Client: What is the starting design, and how does it sit? The target is a DUF3783 domain-containing protein from Deferribacter, possibly just one domain of it, and the binder is a 70-residue minibinder.

Target sequence: MRTTKILVCGMGEIEFGALCKMCEKEKFDEPVIVFEGHKDLLVKDLLKFQPDVENKKATKERMILFNDMPQQEIIRFIETYKKYGFPKPLFCVVTEHNVEWSIEYLLSHLVKEREEVERYHRMRQKR

Starting binder sequence: QKDNYRIFEVEFKNKKGNDVTLDLAFDKNGELLKAFAELGPHGYIYELDEEEIDDVKEFIDFAKKKIKKQ

Predicted starting complex, target first:
């Protein structure tokens, strides 16, 4: 049984289909999508199995979560994703800490961290 | 042609005490192409801007020496 290497949320069906085609063409592992109905489930469980849920709406925030991938492949994915013109997501990697978190809790922390990083960049750059 | 690069990885603690993994991507000539940071515990990944690259210049110089020896 394979553990998911690329976990995705915040995409609709058509956009996720396009991402899957990118991954196939560019020889990445097949990504797995999670929905709003999965938001209370833990990262560690969703990496192994995505139960059926009634709420299949995309989460509010877009995230791409990498699990057990070499750093060279993570960077290649990020650059390829940008070249294909997909909207910017929250990129993150599974850690010994966040693997124990729910998707909802992880997303909330990533949003806060993105805001801090973006604010820091604006303060250090003119305007 | 394609983007072929080598990754040199450095782990350190930032001023807040959080674990950071710095991923430095070099081209075949040993020049830095891009740098990414991975912040624990949430694992957020972002690309360093030019000023942030300057801040880690000593890590970059060390990585260049290691890559040339290989």
């Amino acid at each position: 049984m394979r553990t998911t290497k690329i976990l995705v949320c915040g995409m609709g069906e058509i956009e996720f289909g396009a991402l899957c085609k990118m991954c196939e063409k560019e020889k990445f592992d097949e990504p797995v999508i999670v929905f709003e109905g999965h938001k209370d489930l833990l990262v560690k469980d969703l990496l192994k199995f995505q139960p059926d849920v009634e709420n299949k709406k995309a989460t509010k925030e877009r995230m791409i979560l990498f699990n057990d991938m070499p750093q060279q492949e993570i960077i290649r994915f990020i650059e390829t994703y940008k070249k294909y013109g997909f909207p910017k997501p929250l990129f993150c990697v599974v850690t010994e800490h966040n693997v124990e978190w729910s998707i909802e809790y992880l997303l909330s922390h990533l949003v806060k961290e993105r805001e801090e990083v973006e604010r820091y960049h604006r303060m250090r750059q003119k305007r | 042609q394609k983007d072929n690069y080598r990754i040199f990885e450095v782990e350190f603690k930032n001023k807040k005490g959080n674990d950071v993994t710095l991923d430095l991507a070099f081209d075949k000539n040993g020049e830095l192409l891009k740098a990414f940071a991975e912040l624990g515990p949430h694992g957020y990944i972002y690309e360093l801007d030019e000023e942030e690259i300057d801040d880690v210049k000593e890590f970059i110089d060390f990585a260049k020496k290691k890559i040339k020896k290989q």

Consultant: All structures and outcomes here come from prediction, with no experimental confirmation. The binder's fourth strand pairs with a target strand, Gly43 and Ile45 hydrogen bonding through the backbone to target Val93 and Phe91. Its earlier strands face the target helix bearing Gln71 and Ile75, while its helix approaches target His121 and Arg124.

Client: What happens in a trial of Glu38 to Asp with Ile45 to Asn?

Consultant: Predicted affinity decreases. The pose shifts, and binder residue 38, on strand three, trades its hydrogen bond to target Gln71 for a salt bridge to Lys82. Ile45 rests against target Phe66, Phe91, Cys92 and Val93, whereas Asn holds no stable contact, plausibly being too polar for that patch. The starting design remains the current lead.

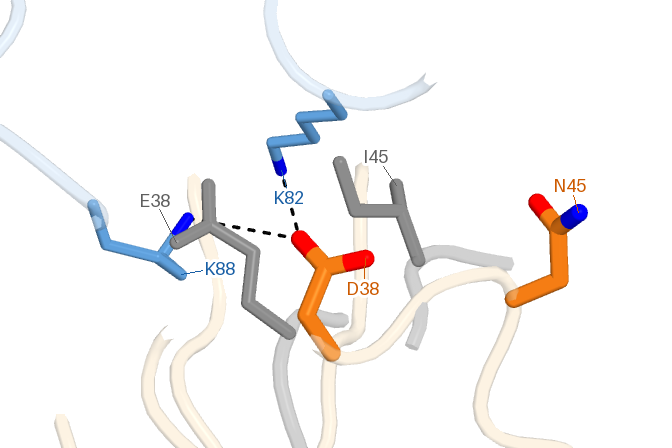
Ile45 to Asn and Glu38 to Asp near target Lys82 and Lys88, with the old binder overlaid on the new pose, old side chains gray, new ones orange and target residues blue. Dashes in these pictures mark polar contacts in a single prediction; some don't hold up in repeat predictions, and the text doesn't count them.

Client: And Asp49 to Glu with Glu52 to Asp?

Consultant: Predicted affinity is essentially unchanged. The longer Glu49, in the loop before the binder's helix, settles against target His121, and Asp52 in that helix keeps its hydrogen bond to the same histidine. Binder Glu51 loses its salt bridge to target Arg124, though hydrogen bonds appear elsewhere. Neither replacement is kept.

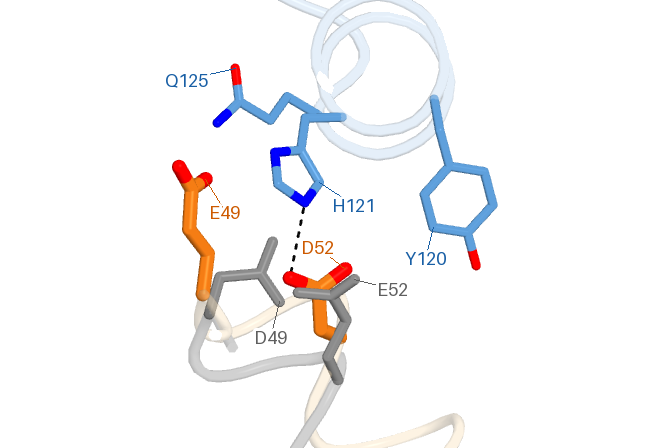
Glu52 to Asp and Asp49 to Glu, with target Tyr120, His121 and Gln125.

Client: What about Asp49 to Thr with Glu52 to Asn?

Consultant: That pair is inferior by the score. Asn52 still bonds to target His121, but Thr49 has no lasting contact, and binder Glu51 leaves target Arg124 for Gln125. Removing acids near that arginine may be the cost.

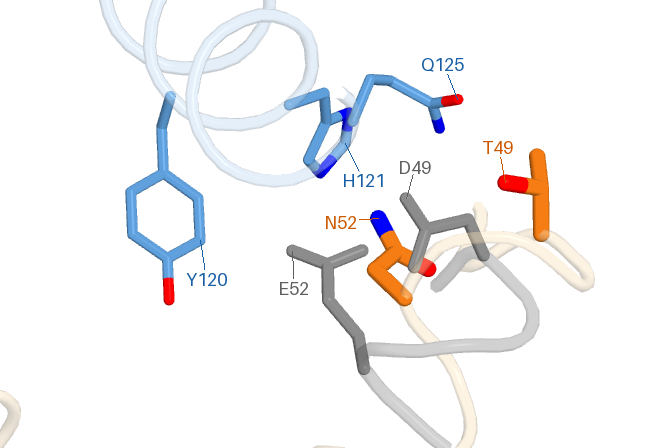
Glu52 to Asn and Asp49 to Thr, with target Tyr120, His121 and Gln125.

Client: Glu9 to Ala with Ile45 to Phe?

Consultant: The score hardly moves, so the current lead stays. Ala9, on strand one, cannot make Glu's hydrogen bond to target Gln71. Phe45 preserves the backbone pairing and exchanges target Phe66 and Cys92 for Ile74 and Ile78, suggesting that this patch accepts a larger hydrophobic group.

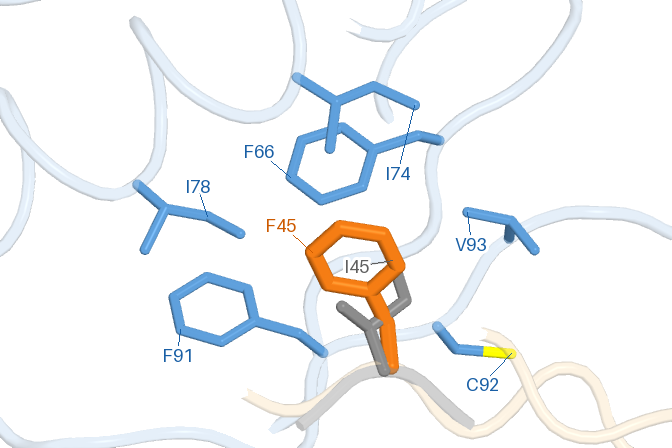
Ile45 to Phe among target Phe66, Ile74, Ile78, Phe91, Cys92 and Val93.

Client: How does Lys34 to Tyr with Tyr44 to Lys fare?

Consultant: Predicted affinity decreases sharply. No reliable pose emerges. In the current lead, Lys34 on strand three forms a salt bridge with target Glu79, and Tyr44 on strand four lies against target Leu110, Glu113, Arg114 and Val117. Either loss could matter.

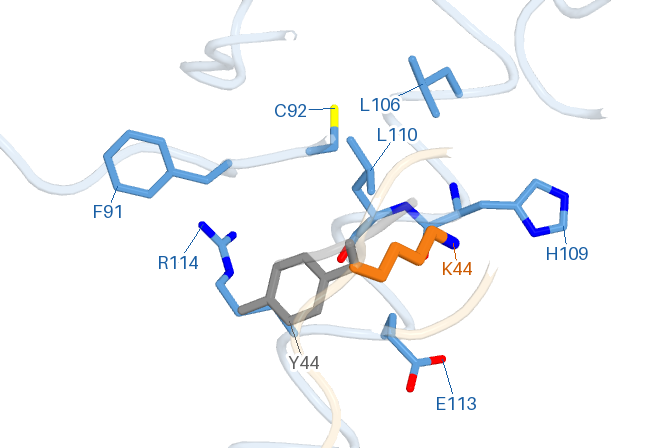
Tyr44 to Lys, overlaid on the earlier pose, near target Leu110, Glu113 and Arg114.

Client: And Asp23 to Gln with Tyr44 to Lys?

Consultant: This is far inferior by the score. Asp23, on strand two, normally touches target Gln71, but the variant cannot be placed with confidence. Suspicion falls on the shared Lys44, which probably cannot cover the target helix as a flat ring does.

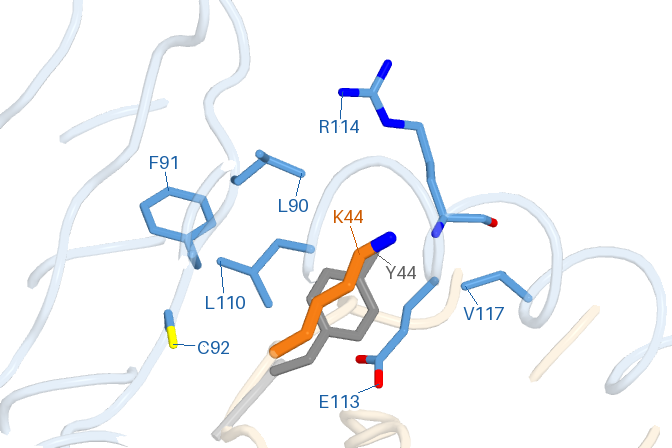
Tyr44 to Lys, with target Leu110, Glu113, Arg114 and Val117.

Client: Lys16 to Ile with Phe36 to Leu?

Consultant: Predicted affinity decreases. Binder loop residue 16 only grazes the target either way. Phe36, on strand three, spans target Ile75 and Ile78, while Leu reaches only Ile75, so reduced hydrophobic coverage is a likely contributor.

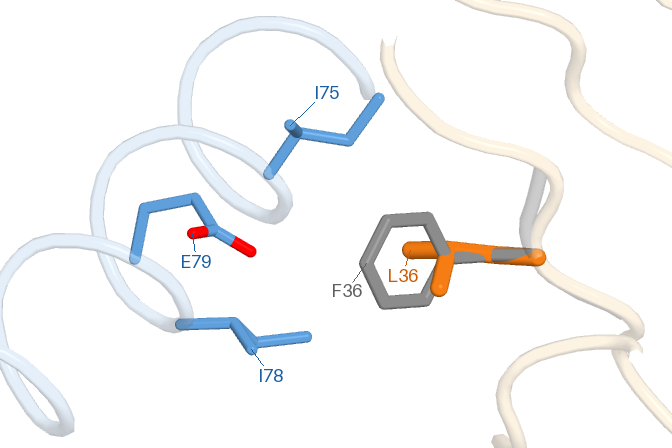
Phe36 to Leu beside target Ile75, Ile78 and Glu79.

Client: What does Asp49 to Tyr with Glu51 to Ser do?

Consultant: It comes out about level by the score and is not kept. Tyr49 leans on target His121, and Ser51 has a backbone hydrogen bond to target Arg124 in place of the salt bridge. Gains and losses may cancel.

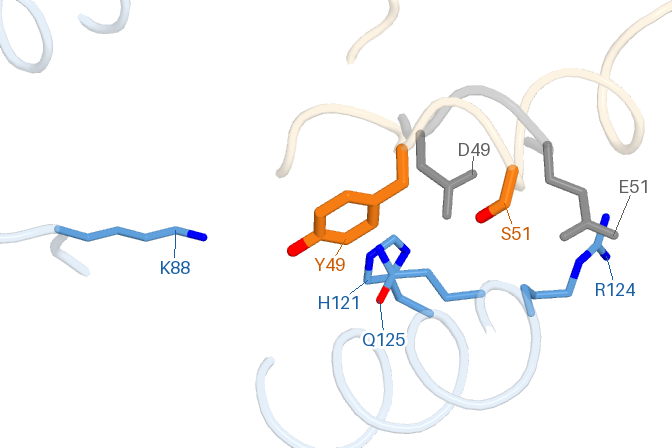
Glu51 to Ser and Asp49 to Tyr, with target His121, Arg124 and Gln125.

Client: Gly43 to Ile with Ile45 to Tyr?

Consultant: There is a large decrease in predicted affinity. The binding mode becomes uncertain. Both binder positions pair with the target strand, where a branched side chain at 43 may not fit and a hydroxyl at 45 may be unwelcome.

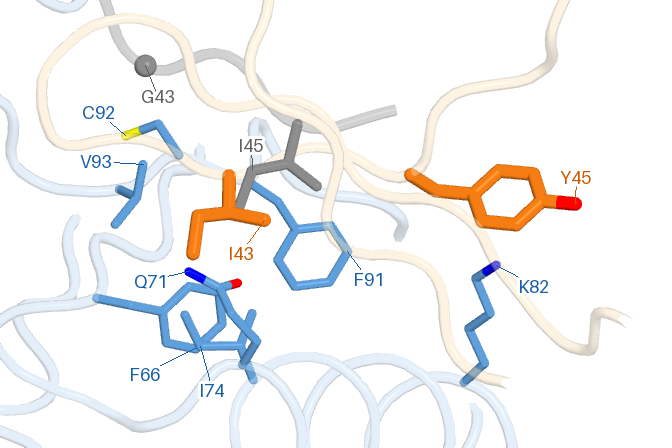
Ile45 to Tyr and Gly43 to Ile, overlaid on the earlier pose, near target Phe66, Phe91 and Val93.

Client: Glu38 to Asp with Asp49 to Gly?

Consultant: The variant is inferior by the score. Asp38 touches target Val93 but lacks the hydrogen bond to Gln71, presumably being too short. Gly49 makes no stable contact, and binder Glu51 loses its salt bridge to target Arg124.

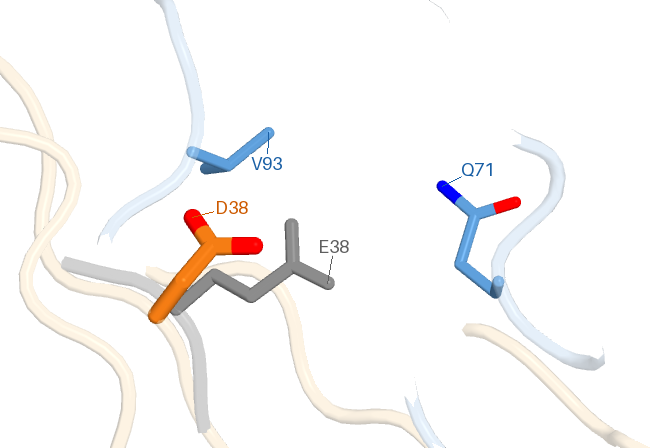
Glu38 to Asp, with target Gln71 and Val93.

Client: And Glu38 to Pro with Tyr46 to Asp?

Consultant: Predicted affinity decreases steeply. No dependable pose is found. Proline may distort binder strand three besides removing the bond to target Gln71, and Asp46 on strand four offers a charge where a ring meets target Val117.

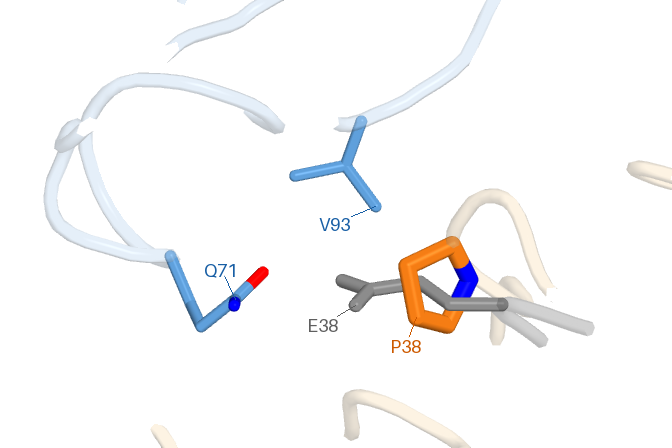
Glu38 to Pro, overlaid on the earlier pose, with target Gln71 and Val93.

Client: Gly43 to Trp with Asp49 to Asn?

Consultant: By the score, it is greatly inferior. The model cannot settle on a placement. Binder Asp49 is peripheral and accepts some other residues, so the likelier cause is bulk at 43 obstructing the pairing with target Val93.

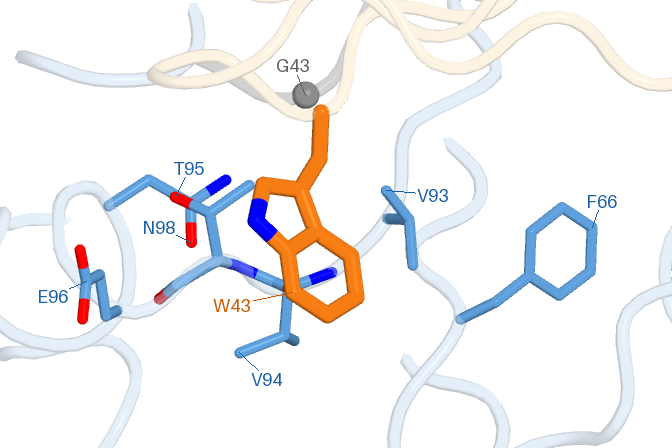
Gly43 to Trp, overlaid on the earlier pose, near target Phe66, Val93 and Thr95.

Client: What about Ile7 to Gln with Phe36 to Ile?

Consultant: Predicted affinity decreases. Gln7, on strand one, keeps contact with target Gln72 and adds Gln71, but binder Tyr5 loses its hold on target Gln72 and Ile75. Ile36, like Leu, misses target Ile78, again hinting that the ring's reach helps.

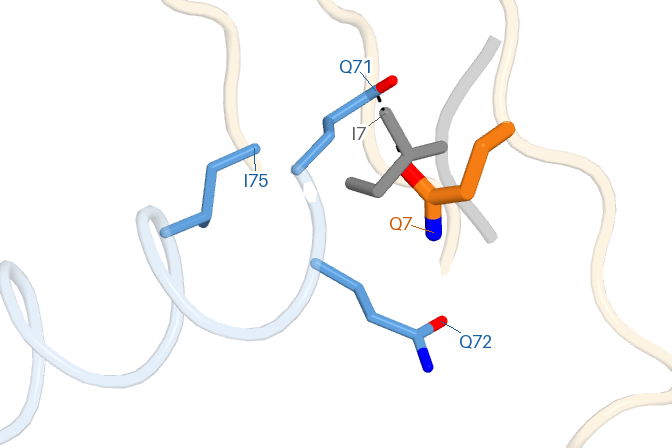
Ile7 to Gln beside target Gln71, Gln72 and Ile75.

Client: Glu38 to Trp with His42 to Phe?

Consultant: These are inferior by the score. Trp38 lies on target Val93 without the hydrogen bond to Gln71. Phe42, in the loop before strand four, retains contact with target Trp101 and adds His109, but cannot bond to Glu113 as His does. Extra bulk apparently does not repay those polar contacts.

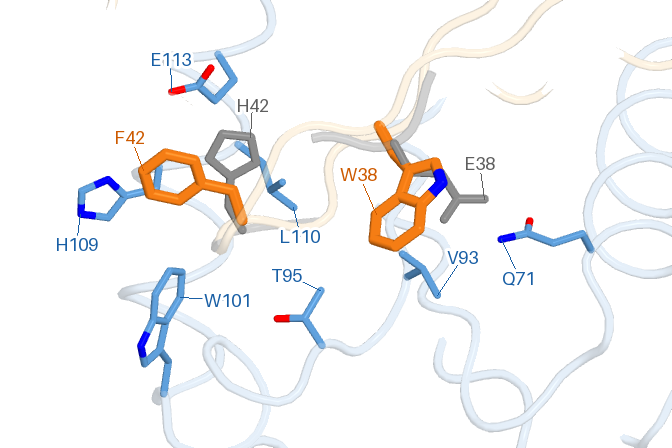
His42 to Phe and Glu38 to Trp, with target Gln71, Val93, Trp101 and Glu113.

Client: His42 to Asn with Glu52 to Asp?

Consultant: Predicted affinity increases, and this becomes the current lead. Asn42 keeps the hydrogen bonds to target Asn98 and Glu113 and adds contact with Leu110. Binder Asp52 and Asp49 both gain salt bridges to target Arg124. Asp52 brings no gain when paired with Glu49, so Asn42 or the neighboring acids may matter, but neither replacement is tested alone.

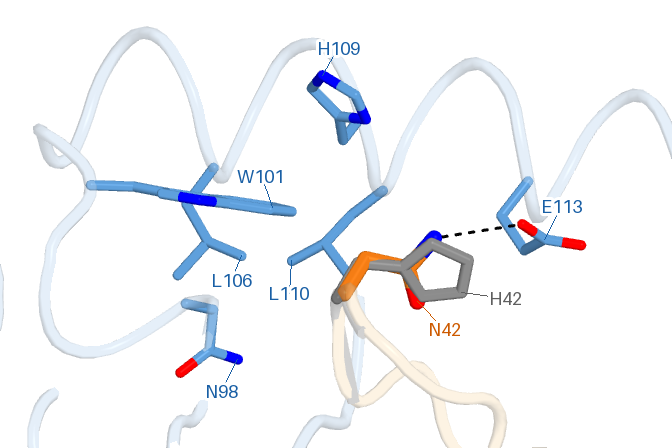
His42 to Asn, with target Asn98, Trp101, Leu110 and Glu113.

Client: Asn18 to Gln with Gly40 to Phe?

Consultant: The pair is superior by the score, and both join the current lead. Neither original residue has a stable target contact. Now the longer Gln18, on strand two, hydrogen bonds to target Glu113, and Phe40, on strand three, covers target Thr95. Either could explain the gain.

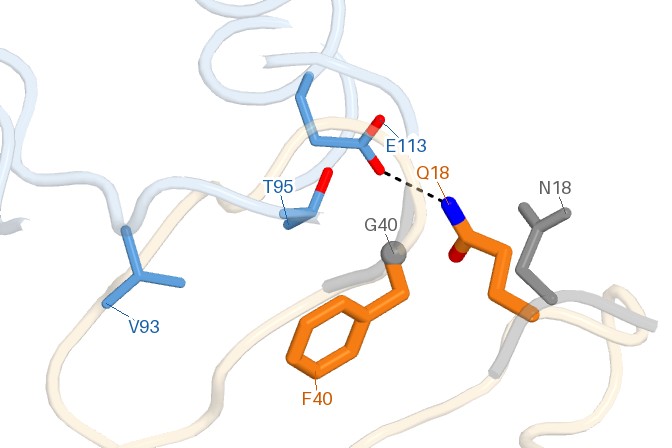
Gly40 to Phe and Asn18 to Gln, with target Val93, Thr95 and Glu113.

Client: Lys16 to Arg with Pro41 to Ile?

Consultant: Predicted affinity decreases greatly. No trustworthy pose remains. In the current lead, Lys16 forms a salt bridge with target Glu116, while Pro41 touches target His97 and bonds through its backbone to Thr95. Arg conserves the charge, so a loss of the loop shape that proline sets seems likelier.

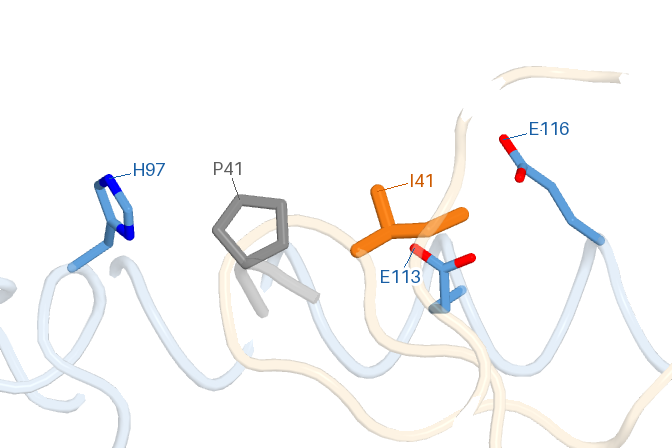
Pro41 to Ile, overlaid on the earlier pose, with target His97, Glu113 and Glu116.

Client: Asp23 to Ile with Asp54 to Glu?

Consultant: Predicted affinity increases, and both are carried forward. Ile23 gives up a hydrogen bond to target Gln71 but stays against it and reaches Ile75. Residue 54, in the binder's helix, has no stable contact either way, so the added hydrophobic contact is the more plausible, though unproven, cause.

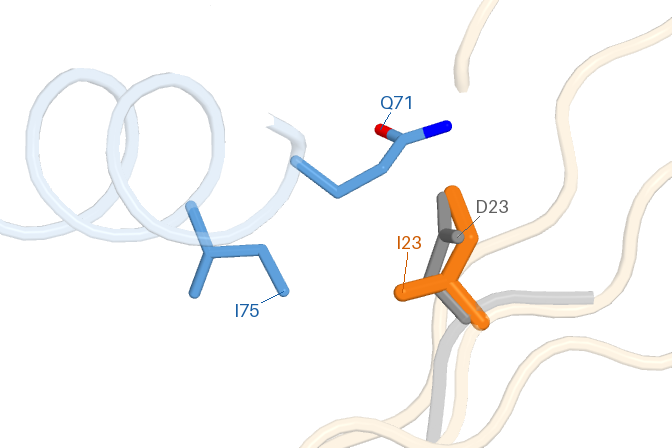
Asp23 to Ile beside target Gln71 and Ile75.

Client: Asn4 to Trp with Tyr44 to Arg?

Consultant: This is far inferior by the score. The pose is again unreliable. Binder loop residue Asn4 has no regular target contact, whereas Arg44, like Lys, removes the ring from target Leu110 and puts a positive charge near Arg114.

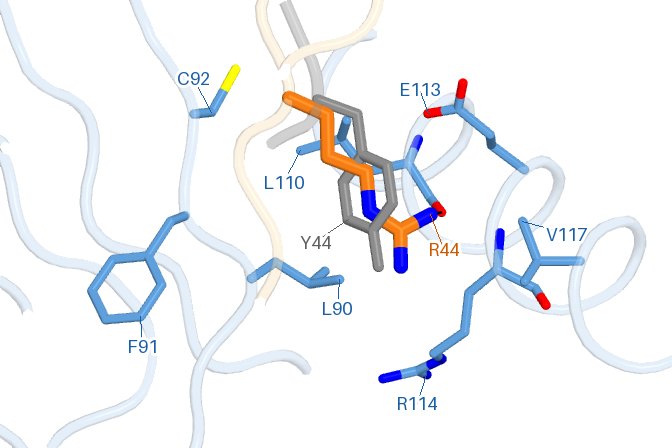
Tyr44 to Arg, with target Leu110, Glu113, Arg114 and Val117.

Client: Which design is best overall?

Consultant: The one carrying Gln18, Ile23, Phe40, Asn42, Asp52 and Glu54. It is far superior to the start by the score, with a confidently predicted interface.

Final binder sequence: QKDNYRIFEVEFKNKKGQDVTLILAFDKNGELLKAFAELFPNGYIYELDEEDIEDVKEFIDFAKKKIKKQ

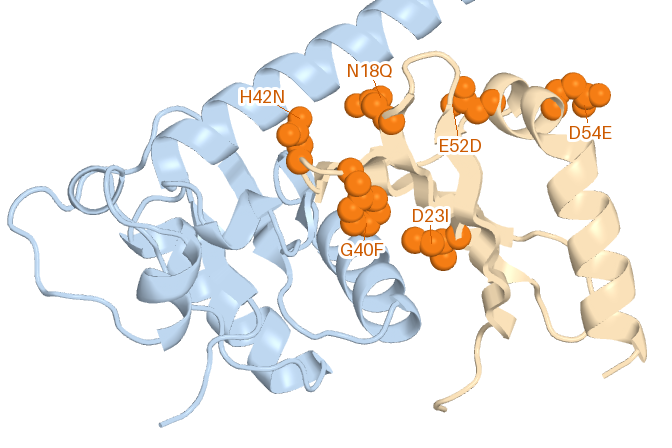
The final complex, with the target pale blue, the binder pale orange and side chains that differ from the start as orange spheres.

Client: What does this target want from a binder?

Consultant: With replacements always paired, single positions are judged by inference. The predictions favor a strand paired with target Phe91 and Val93, with glycine at binder position 43, an aromatic ring at 44 and a hydrophobic residue at 45, preceded by Pro41 and a polar residue at 42. Binder Phe36 and Ile23 suit the target's Ile75 surface, and Phe40 covers its Thr95. Binder Glu38 and Gln18 supply hydrogen bonds to target Gln71 and Glu113, and acids in and just before the binder's helix complement target Arg124. The predictions disfavor bulk at 43, positive charge at 44, polar groups at 45, smaller residues at 36, and replacing Glu38 or Pro41.